The target was the cell wall assembly regulator SMI1 from Pseudomonadota; the sequence used may be only one domain of the protein. The binder was a 67-residue helical miniprotein. Both the structures and the outcomes described here were computed by a model that scored predicted interfaces, and nothing was measured.

Target sequence: MKQQWERLEAWLKANNPALLADLNPPATDAEIRELEQKLGVTLPADYVACLKVHNGQKGGSDWLFSGSEFLSSRRILDEWAIWKDLLDGGDFDGAAAESGAGIQPVWWSPKWIPFTYNGAGDHLCLDLDPATGGRSGQVITLWHDDGARKKKADSFAQWFAEFVDKTV

Starting design: MRELREFLAILYLFVQEVIKEFMRYLYRRSPDDGVRRLLAEIERALLRELERLYILVMARMARRRRQ

Here is the predicted structure of the unmutated complex.
């Protein structure tokens, strides 16, 4: 995690210093505990390590993840709460997902933790309750207007390494 | 139906920008940090409710496509 962030920060310093300055300070242990408590989950250690370098971005600059926002702990809760409220209101009842292998066949799950936001209701999520053949902590797509759910990586660390390799 | 989804997406992004610009206008005219914090909370609440409605509508349109 630290090595990948060193590569990314060097690249941002050279190519987009405003975005580097938009990154938040490290998440505290208290912020991580509060996030986990409110979500009702234990976050993967590799993702926690990422947040402990930077707790997302402020959002006043370009968005870090190829045009998608690097969500802070507060922004994660904000986005998750929208989906949770809709679930609790029965607003996904009868919706059929087209989930890929290893992903629960539901429209949304409270165990899908968003870590990006594209500005239009879509996320990449950490999947903390996979279906048979899936891996806990796997990165999946979440579309607000489509039932397709696809695995993008087996872990956050794998996804992040691929993102850094592609970016720098 | 594709045209309607595209219009709703454009409308959502437009309304989102209008809210952000109006809140930025108010933020610049704010007399102190207390008012700025309140305006930030109002903006978050407005954008959250807009997004919630958009996700709801689009999910319902997706259900119709499959039934």
């Amino acid at each position: 995690m630290k090595q990948q962030w060193e590569r990314l920060e060097a690249w941002l310093k050279a190519n987009n210093p405003a975005l580097l300055a938009d990154l938040n300070p490290p998440a505290t242990d208290a912020e991580i505990r509060e996030l986990e408590q409110k979500l009702g989950v234990t976050l993967p250690a590799d993702y926690v390590a990422c947040l402990k370098v930077h707790n997302g971005q402020k959002g006043g600059s370009d968005w870090l993840f190829s045009g998608s926002e690097f969500l802070s702990s507060r922004r994660i809760l904000d986005e998750w709460a929208i989906w949770k409220d809709l679930l609790d209101g029965g607003d996904f009842d009868g919706a059929a997902a087209e989930s890929g292998a290893g992903i629960q066949p539901v429209w949304w799950s409270p165990k899908w933790i968003p870590f990006t936001y594209n500005g239009a209701g879509d996320h990449l999520c950490l999947d903390l309750d996979p279906a048979t053949g899936g891996r806990s902590g796997q990165v999946i797509t979440l579309w607000h207007d489509d039932g397709a759910r696809k695995k993008k990586a087996d872990s956050f660390a794998q996804w992040f390494a691929e993102f850094v390799d592609k970016t720098v | 139906m594709r045209e309607l989804r595209e219009f709703l997406a454009i409308l959502y992004l437009f309304v989102q920008e209008v809210i952000k610009e109006f809140m930025r206008y108010l933020y610049r005219r704010s007399p102190d940090d207390g008012v700025r914090r309140l305006l930030a909370e109002i903006e978050r609440a407005l954008l959250r409710e807009l997004e919630r409605l958009y996700i709801l509508v689009m999910a319902r349109m997706a259900r119709r496509r499959r039934q």

In the starting design, helix 2 of the binder carried the main contacts. It lay against a target surface that mixed greasy and acidic residues. Near the middle of the helix, the binder's Ile55 sat among the target's Trp83, Leu86, Gly121 and His144, while Ala59 lay against Phe92 and Trp107. Around this core the binder placed many arginines: Arg48 paired with the target's Asp78, Arg60 with Asp91, and Arg66 with Asp146. Two spots looked awkward on charge, with the binder's Arg44 close to the target's Arg74 and its Glu51 close to Glu79.

Each design below changed the best design so far, and its mutations were kept only if predicted binding improved.

### Ile55→Thr

Ile55, in the middle of helix 2, was in contact with the target's Trp83, Leu86, Gly121 and His144. This design replaced it with the smaller, more polar Thr.

The mutation was computed to be highly unfavorable, so Ile55 stayed. The model could not place Thr55 with confidence, so there were no new contacts to read. A likely reason is that Thr offered less greasy surface to Trp83 and Leu86.

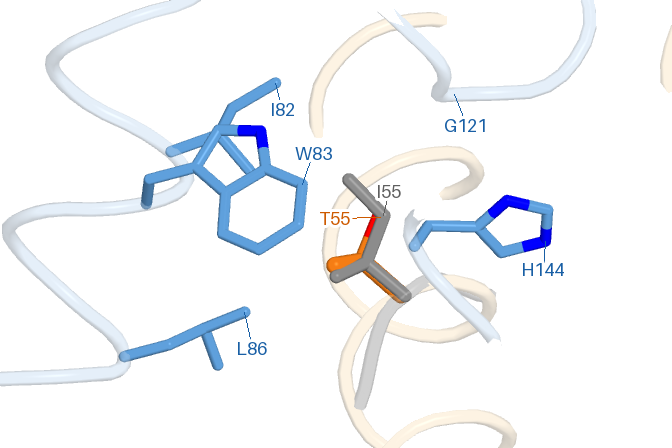
Close-up of Ile55→Thr, with the old side chain in gray, the new one in orange and the target's Ile82, Trp83, Leu86, Gly121 and His144 in blue. Here and below, any dashes link polar atoms that lie close in one sampled model; the text goes by what most predictions agree on, which may be fewer bonds.

### Arg48→Tyr/Arg52→Asn/Ile55→Thr

Three helix 2 residues changed together. Arg48 formed a salt bridge with the target's Asp78 and lay on Ile82. Arg52 rested on Ile82 and Leu86, and Ile55 filled the same central site as before.

Predicted binding was far weaker, and the best design so far was unchanged. None of the three new side chains had a reliable predicted position. Ile55→Thr had already been predicted to be very harmful alone, which may account for much of the loss; the shares of Tyr48 and Asn52 cannot be separated.

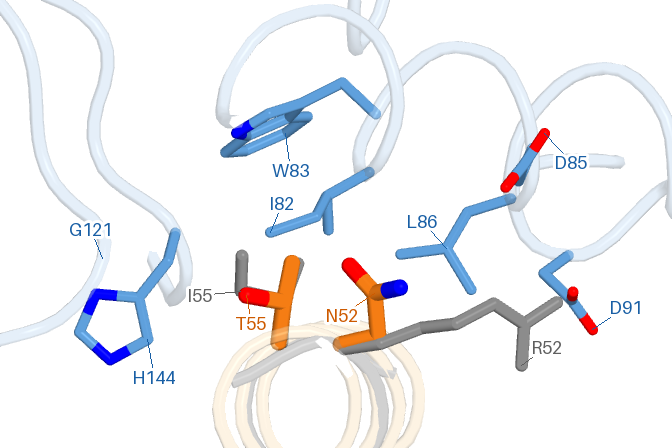
Close-up of Ile55→Thr and Arg52→Asn, laid onto the earlier design's pose, with the target's Ile82, Trp83, Asp85, Leu86, Asp91, Gly121 and His144.

### Leu56→Arg

Leu56, next to Ile55 on helix 2, lay against the target's Leu86 and Asp91. The mutation put a long, positively charged side chain there.

The complex was predicted to be stabilized, and Arg56 was carried forward. It kept the contacts with Leu86 and Asp91 and added a salt bridge with Asp91. The binder's Arg63 also gained an H-bond to the backbone of Asp91. The likely reason is charge: Arg can pair with the acidic Asp91, and Leu cannot.

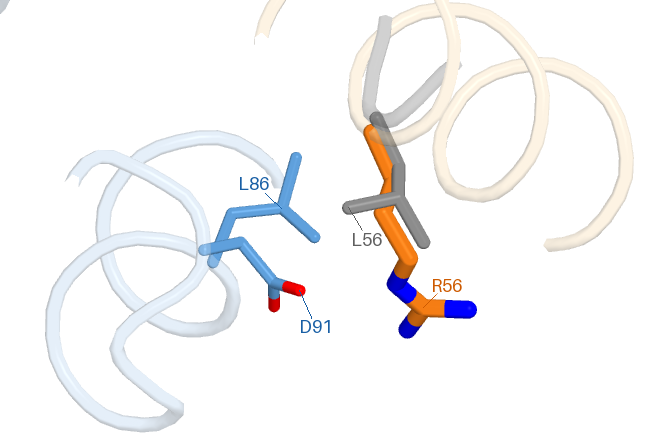
Close-up of Leu56→Arg, with the target's Leu86 and Asp91.

### Arg48→Phe/Glu51→Lys/Arg66→Tyr

In the best design so far, Arg48 rested on the target's Ile82. Glu51 touched Ile82 and Tyr117 but sat near the like-charged Glu79. Arg66, toward the end of helix 2, lay against Ala96.

Taken together, the mutations were predicted to be harmless but no help, and none was kept. Phe48 reached Ala81 and Ile82. Lys51 formed a salt bridge with Glu79 but came close to the target's Arg75 and lost Tyr117, while Tyr66 held no steady contact. Gains and losses may simply have offset each other.

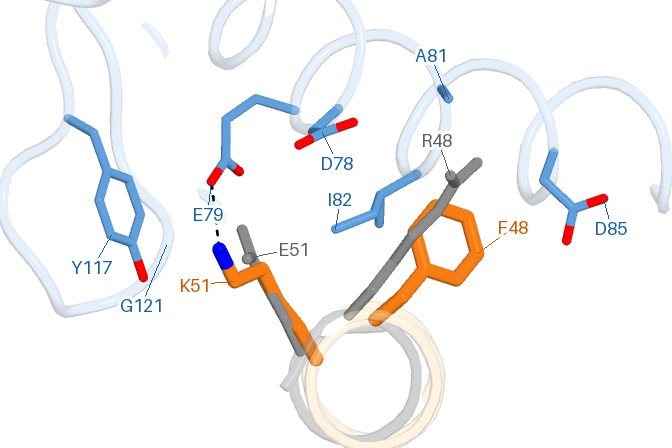
Close-up of Glu51→Lys and Arg48→Phe, with the target's Asp78, Glu79, Ala81, Ile82, Asp85, Tyr117 and Gly121.

### Arg63→Lys/Arg65→Ala

Arg63 made H-bonds to the backbone of the target's Asp91 and Asp93 and lay against Gly94. Its neighbor Arg65 had only a marginal contact with Asp146.

The predicted effect was close to neutral, so both arginines stayed. Lys63 kept the H-bond to the backbone of Asp93 and the contact with Gly94, but not the H-bond at Asp91. Ala65 touched nothing steadily. Lys probably served nearly as well as Arg because it is also long and positively charged.

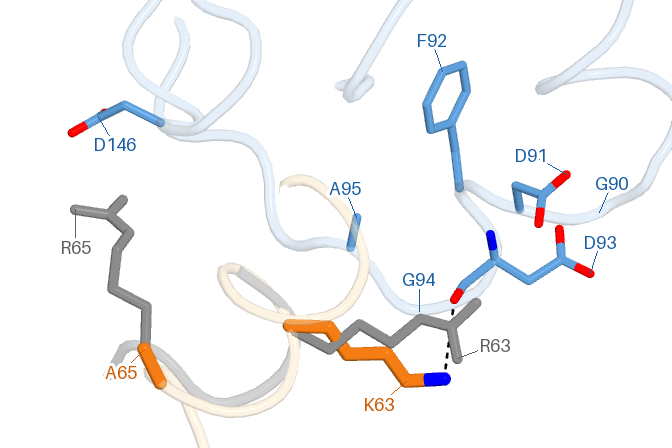
Close-up of Arg63→Lys and Arg65→Ala, with the target's Gly90, Asp91, Phe92, Asp93, Gly94, Ala95 and Asp146.

### Arg5→Gln/Gln16→Tyr/Tyr54→Phe

Two of these mutations were on helix 1, where Arg5 only grazed the target's Asp145 and Gln16 only grazed Tyr117 and Gly119. The third was on helix 2, where Tyr54 lay against His144 and H-bonded to it.

This combination was predicted to destabilize the complex strongly, and it was dropped. Gln5 still grazed Asp145, Tyr16 found no steady partner, and Phe54 kept its contact with His144 but not the H-bond. Phe has no hydroxyl, so that loss may have contributed, but the design does not show which mutation did the damage.

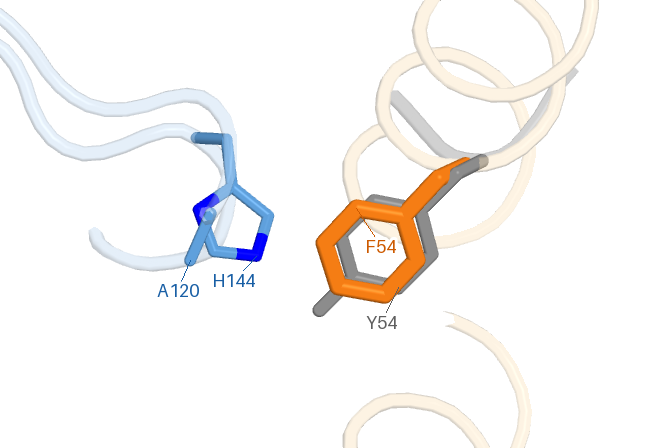
Close-up of Tyr54→Phe, with the target's Ala120 and His144.

### Arg52→Met

Arg52 lay along the target's Ile82, Asp85 and Leu86 and formed a salt bridge with Asp85. Met is also long, but it is uncharged and greasy.

Predicted binding hardly moved, and Arg52 was retained. Met52 held on to Ile82 and Leu86 but gave up the salt bridge with Asp85. Its greasy character may have suited Ile82 and Leu86 well enough to make up for the lost charge pair.

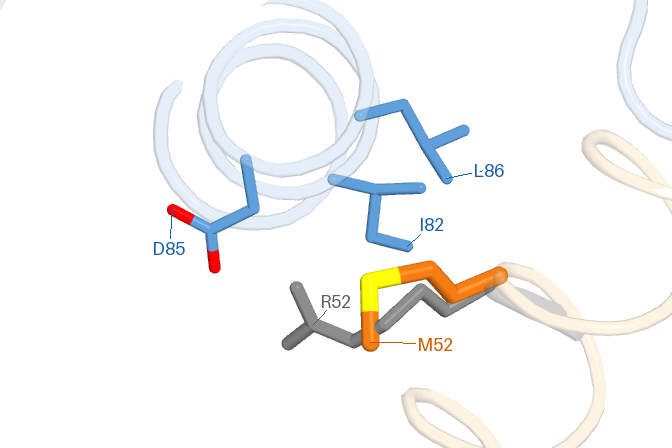
Close-up of Arg52→Met, with the target's Ile82, Asp85 and Leu86.

### Tyr12→Thr

Tyr12, on helix 1, made an H-bond to the target's Tyr117. Thr kept a hydroxyl but was much smaller and had no ring.

The mutation was predicted to be very harmful, so Tyr12 stayed. Thr12 had no steady contact with the target, and the binder's Arg63 lost its H-bond to the backbone of Asp91. The likely reason is size, with Thr too short to reach the target from this position.

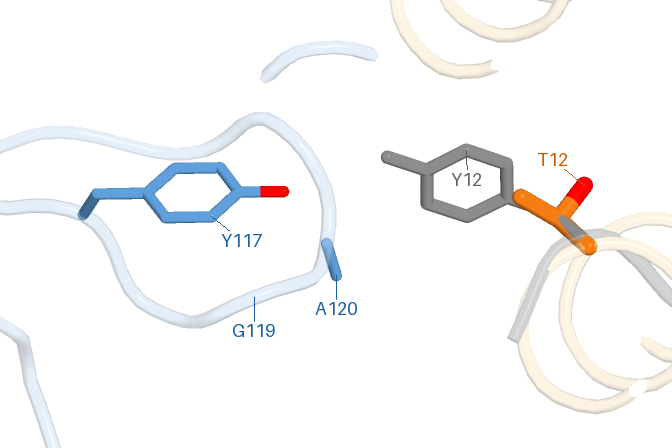
Close-up of Tyr12→Thr, with the target's Tyr117, Gly119 and Ala120.

### Gln16→Lys/Glu51→Gln

Gln16, on helix 1, grazed the target's Tyr117 and Gly119. Glu51, on helix 2, touched Ile82 and Tyr117 and faced the like-charged Glu79.

Predicted binding was weaker, and neither mutation was kept. On contacts alone this was surprising. Lys16 gained H-bonds to Tyr117 and to the backbone of Gly119, and Gln51 gained H-bonds to Glu79 and Tyr117. The one listed loss was the contact between the binder's Arg44 and the target's Arg74. The contacts do not explain the result.

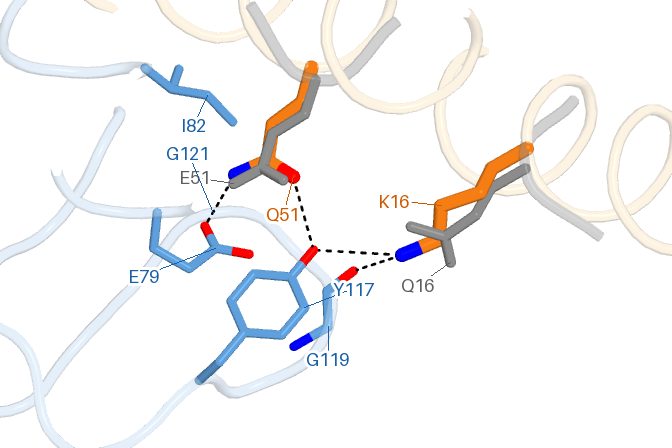
Close-up of Glu51→Gln and Gln16→Lys, with the target's Glu79, Ile82, Tyr117, Gly119 and Gly121.

### Arg56→Ile/Arg63→Tyr

Arg56 paired with the target's Asp91 and touched Leu86. Arg63 made H-bonds to the backbone of Asp91 and Asp93. This design removed both positive charges.

The pair was computed to be highly unfavorable, so both arginines remained. Ile56 still touched Leu86 and Asp91 but could form no salt bridge. Tyr63 shifted to an H-bond with the backbone of Gly94 and contacts with Gly94 and Ala95. Losing positive charge beside an acidic loop is a plausible cause, though the two mutations cannot be separated.

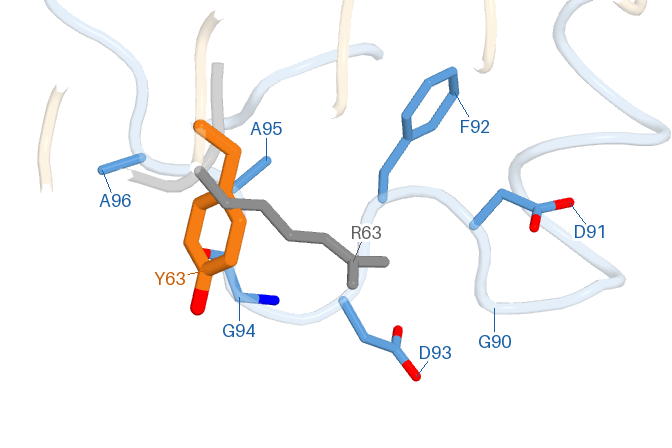
Close-up of Arg63→Tyr, with the target's Gly90, Asp91, Phe92, Asp93, Gly94, Ala95 and Ala96.

### Glu51→Trp

Glu51 still lay against the target's Ile82 and Tyr117, close to Glu79. This single mutation swapped it for the largest side chain available.

The complex was predicted to be strongly destabilized, and Glu51 stayed. The model gave no trustworthy position for Trp51. Its bulk probably did not fit the space beside Ile82 and Tyr117.

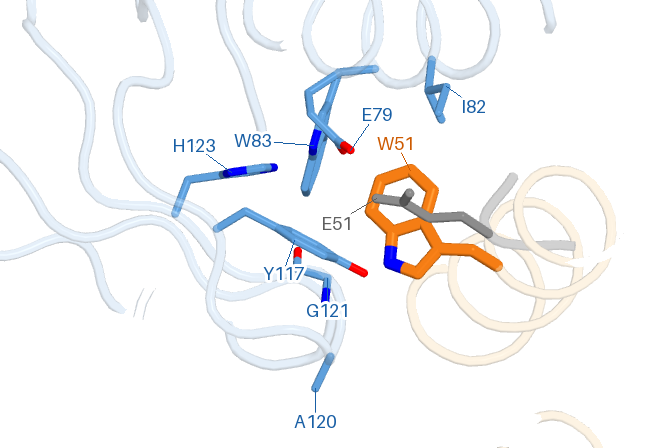
Close-up of Glu51→Trp, with the target's Glu79, Ile82, Trp83, Tyr117, Ala120, Gly121 and His123.

### Arg44→Phe

Arg44, near the start of helix 2, lay against the target's Arg74 despite the matching charges. Phe removed that clash of charge.

Even so, the predicted effect was negative, and Arg44 was kept. Phe44 moved its contact to Asp78. Nearby, the binder's Arg48 left Ile82 for a salt bridge with Glu79, which also brought it close to Arg75. An uncharged ring has little to offer the charged Asp78, which may be part of the reason.

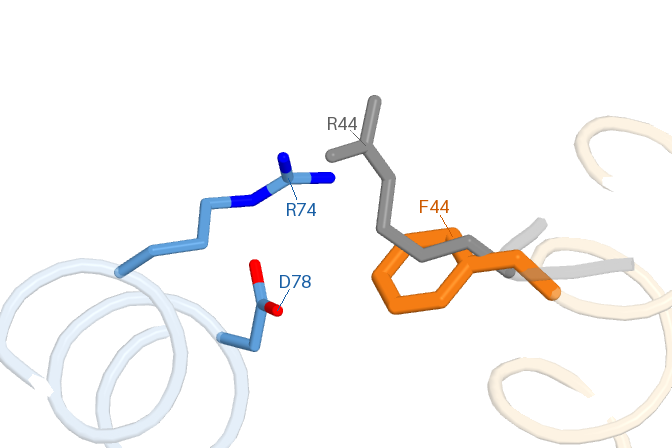
Close-up of Arg44→Phe, with the target's Arg74 and Asp78.

### Arg48→Met

In the best design so far, Arg48 rested on the target's Ile82. Met kept much of the length but lost the charge.

Predicted binding was stronger, and Met48 was carried forward. It touched both Asp78 and Ile82, and the binder's Arg63 gained a contact with Ala95. A flexible, greasy side chain probably suited Ile82 better than a charged one.

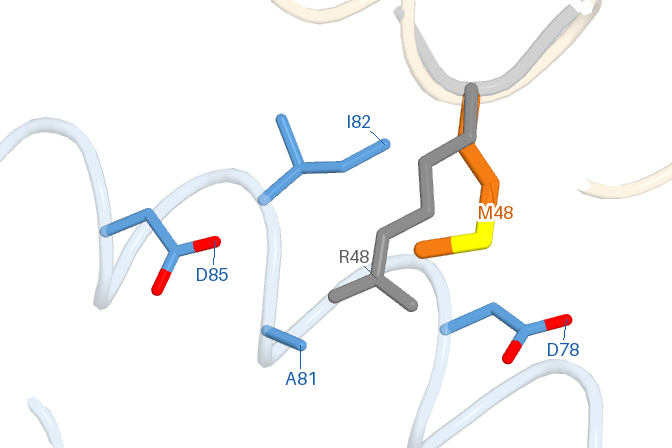
Close-up of Arg48→Met, with the target's Asp78, Ala81, Ile82 and Asp85.

### Tyr12→Phe/Gln16→Lys/Ala59→Ile

On helix 1, Tyr12 H-bonded to the target's Tyr117, and Gln16 grazed Tyr117 and Gly119. On helix 2, Ala59 touched Phe92.

The three mutations together were predicted to be helpful, and all were carried forward. Phe12 gave up the H-bond and lay against Ala120. Lys16 made H-bonds to Tyr117 and to the backbone of Gly119, and Ile59 reached both Phe92 and Trp107. Some contacts were lost, including the salt bridge between the binder's Arg52 and Asp85. The larger greasy surface of Ile59 may have helped, but no single mutation can be given the credit.

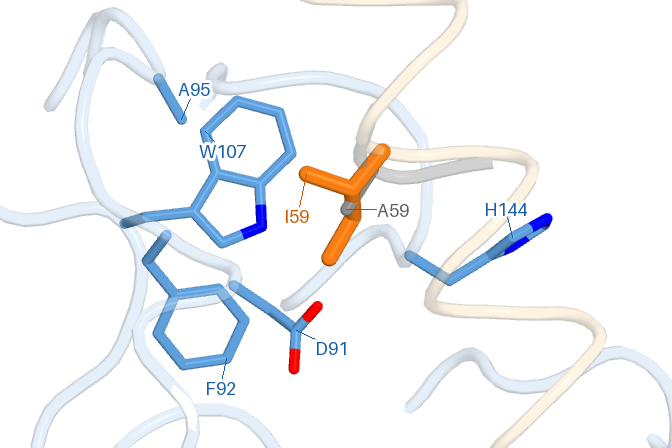
Close-up of Ala59→Ile, with the target's Asp91, Phe92, Ala95, Trp107 and His144.

### Arg63→Lys/Arg66→Gln

Arg63 H-bonded to the backbone of the target's Asp93 and touched Gly94 and Ala95. Arg66 formed a salt bridge with Glu98.

This pair was computed to be favorable, and both mutations were carried forward. Lys63 H-bonded to the backbone of Asp91 and Asp93 and lay against Phe92, Gly94 and Ala95. Gln66 exchanged its salt bridge for an H-bond to the backbone of Ala96, while the binder's Arg60 lost its pairing with Asp91. Both new side chains are polar enough to H-bond with exposed loop backbone, a likely reason for the gain, though their shares are unknown.

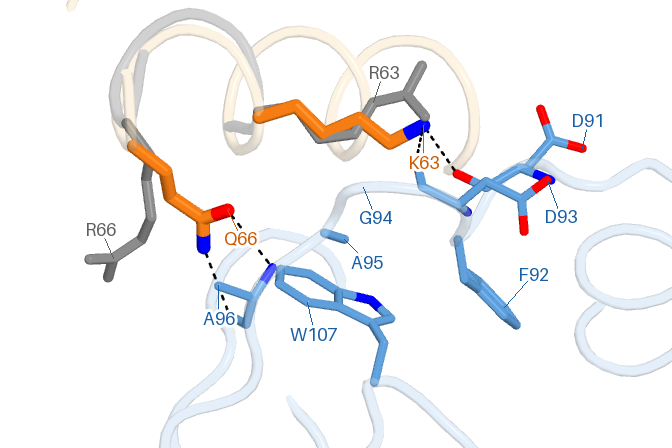
Close-up of Arg63→Lys and Arg66→Gln, with the target's Asp91, Phe92, Asp93, Gly94, Ala95, Ala96 and Trp107.

### Leu13→Glu/Arg44→Glu/Tyr54→Asn

Leu13, on helix 1, grazed the target's Gly119. Arg44 now formed a salt bridge with Asp78 while still lying close to Arg74, and Tyr54 both touched and H-bonded to His144.

Predicted binding was weaker, and none of the mutations was kept. Glu44 reversed the pattern, pairing with Arg74 but facing the like-charged Asp78. Asn54 kept the H-bond to His144 without the broader contact, and Glu13 touched nothing steadily. On helix 1, Arg5 lost its salt bridge with Asp145 and Phe12 lost Ala120. The smaller surface of Asn54 may have contributed, but the causes cannot be separated.

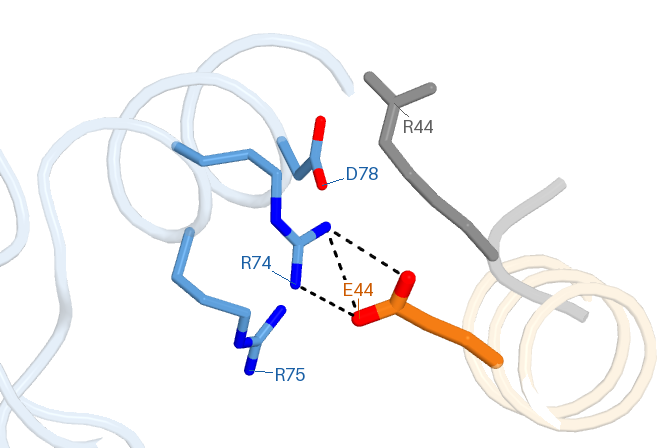
Close-up of Arg44→Glu, with the target's Arg74, Arg75 and Asp78.

### Arg44→Asn/Glu51→Tyr

Arg44 again paired with the target's Asp78 near Arg74. Glu51 touched Ile82 and Tyr117, H-bonded to Tyr117, and lay close to Glu79.

The pair was predicted to be very harmful, and the best design so far stood. Asn44 had no steady contact. Tyr51 gained an H-bond to Glu79 and touched Ile82, Tyr117 and Gly121, yet helix 1 lost Phe12's contact with Ala120 and both H-bonds from Lys16. The bulk of Tyr51 may have disturbed the fit, although the loss of Arg44 could also have mattered.

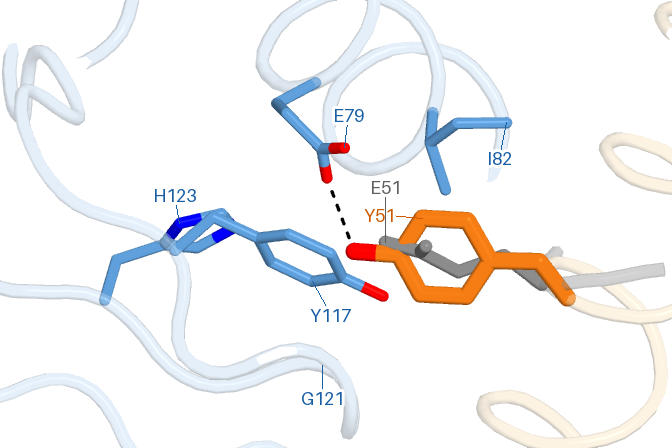
Close-up of Glu51→Tyr, with the target's Glu79, Ile82, Tyr117, Gly121 and His123.

### The best design overall

The best design overall was the one that entered this last comparison. It carried Tyr12→Phe, Gln16→Lys, Arg48→Met, Leu56→Arg, Ala59→Ile, Arg63→Lys and Arg66→Gln, and its predicted binding was far stronger than that of the starting design.

Final design: MRELREFLAILFLFVKEVIKEFMRYLYRRSPDDGVRRLLAEIERALLMELERLYIRVMIRMAKRRQQ

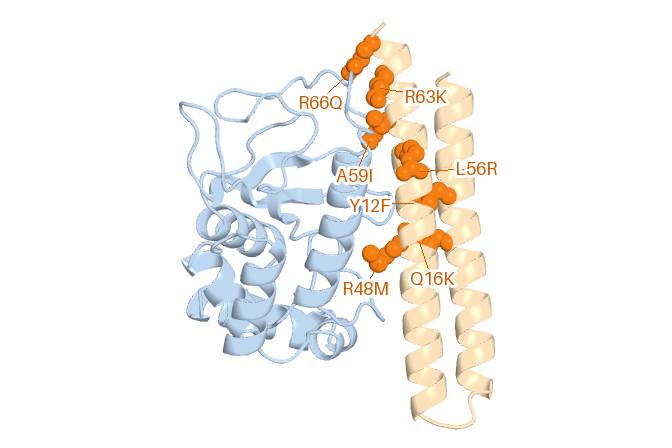
The whole final complex, with the target in pale blue, the binder in pale orange and the side chains that differ from the start as orange spheres.

### What this target wants from a binder

The predictions favored a greasy center on helix 2 with polar and charged contacts around it. Ile55 was the clearest anchor: it met Trp83 and Leu86, and Thr there was very costly. Position 48 favored flexible, greasy Met over Ile82. Position 59 probably favors a side chain large enough to reach Phe92 and Trp107, though Ile was tested only alongside other mutations.

The acidic loop around Asp91 and Asp93 favored positive charge. Arg56 helped on its own by pairing with Asp91. At position 63, Lys was tolerated in one design and part of an improvement in another, while Tyr appeared only in a much weaker pair. Gln66, which met the backbone of Ala96, was also part of an improved pair.

On helix 1, position 12 seems to need an aromatic ring more than a hydroxyl: Thr failed badly alone, while Phe was part of an improved design. Lys16 appeared in both a weaker and a stronger combination, so its own value remains open.

Some positions were best left alone. Arg44 outperformed Phe directly, and designs with Glu or Asn there were also weaker. Glu51 looked poorly placed beside Glu79, yet no replacement improved on it, and Trp was very harmful. Tyr54 is probably worth keeping for its contact and H-bond with His144, though its replacements were tested only in combinations. Position 52 was more forgiving, since Met matched Arg.

The predictions therefore advise against shrinking or polarizing the central greasy contact, forcing a bulky ring in at position 51, or removing positive charge near Asp91. They also show that an added H-bond does not guarantee stronger predicted binding.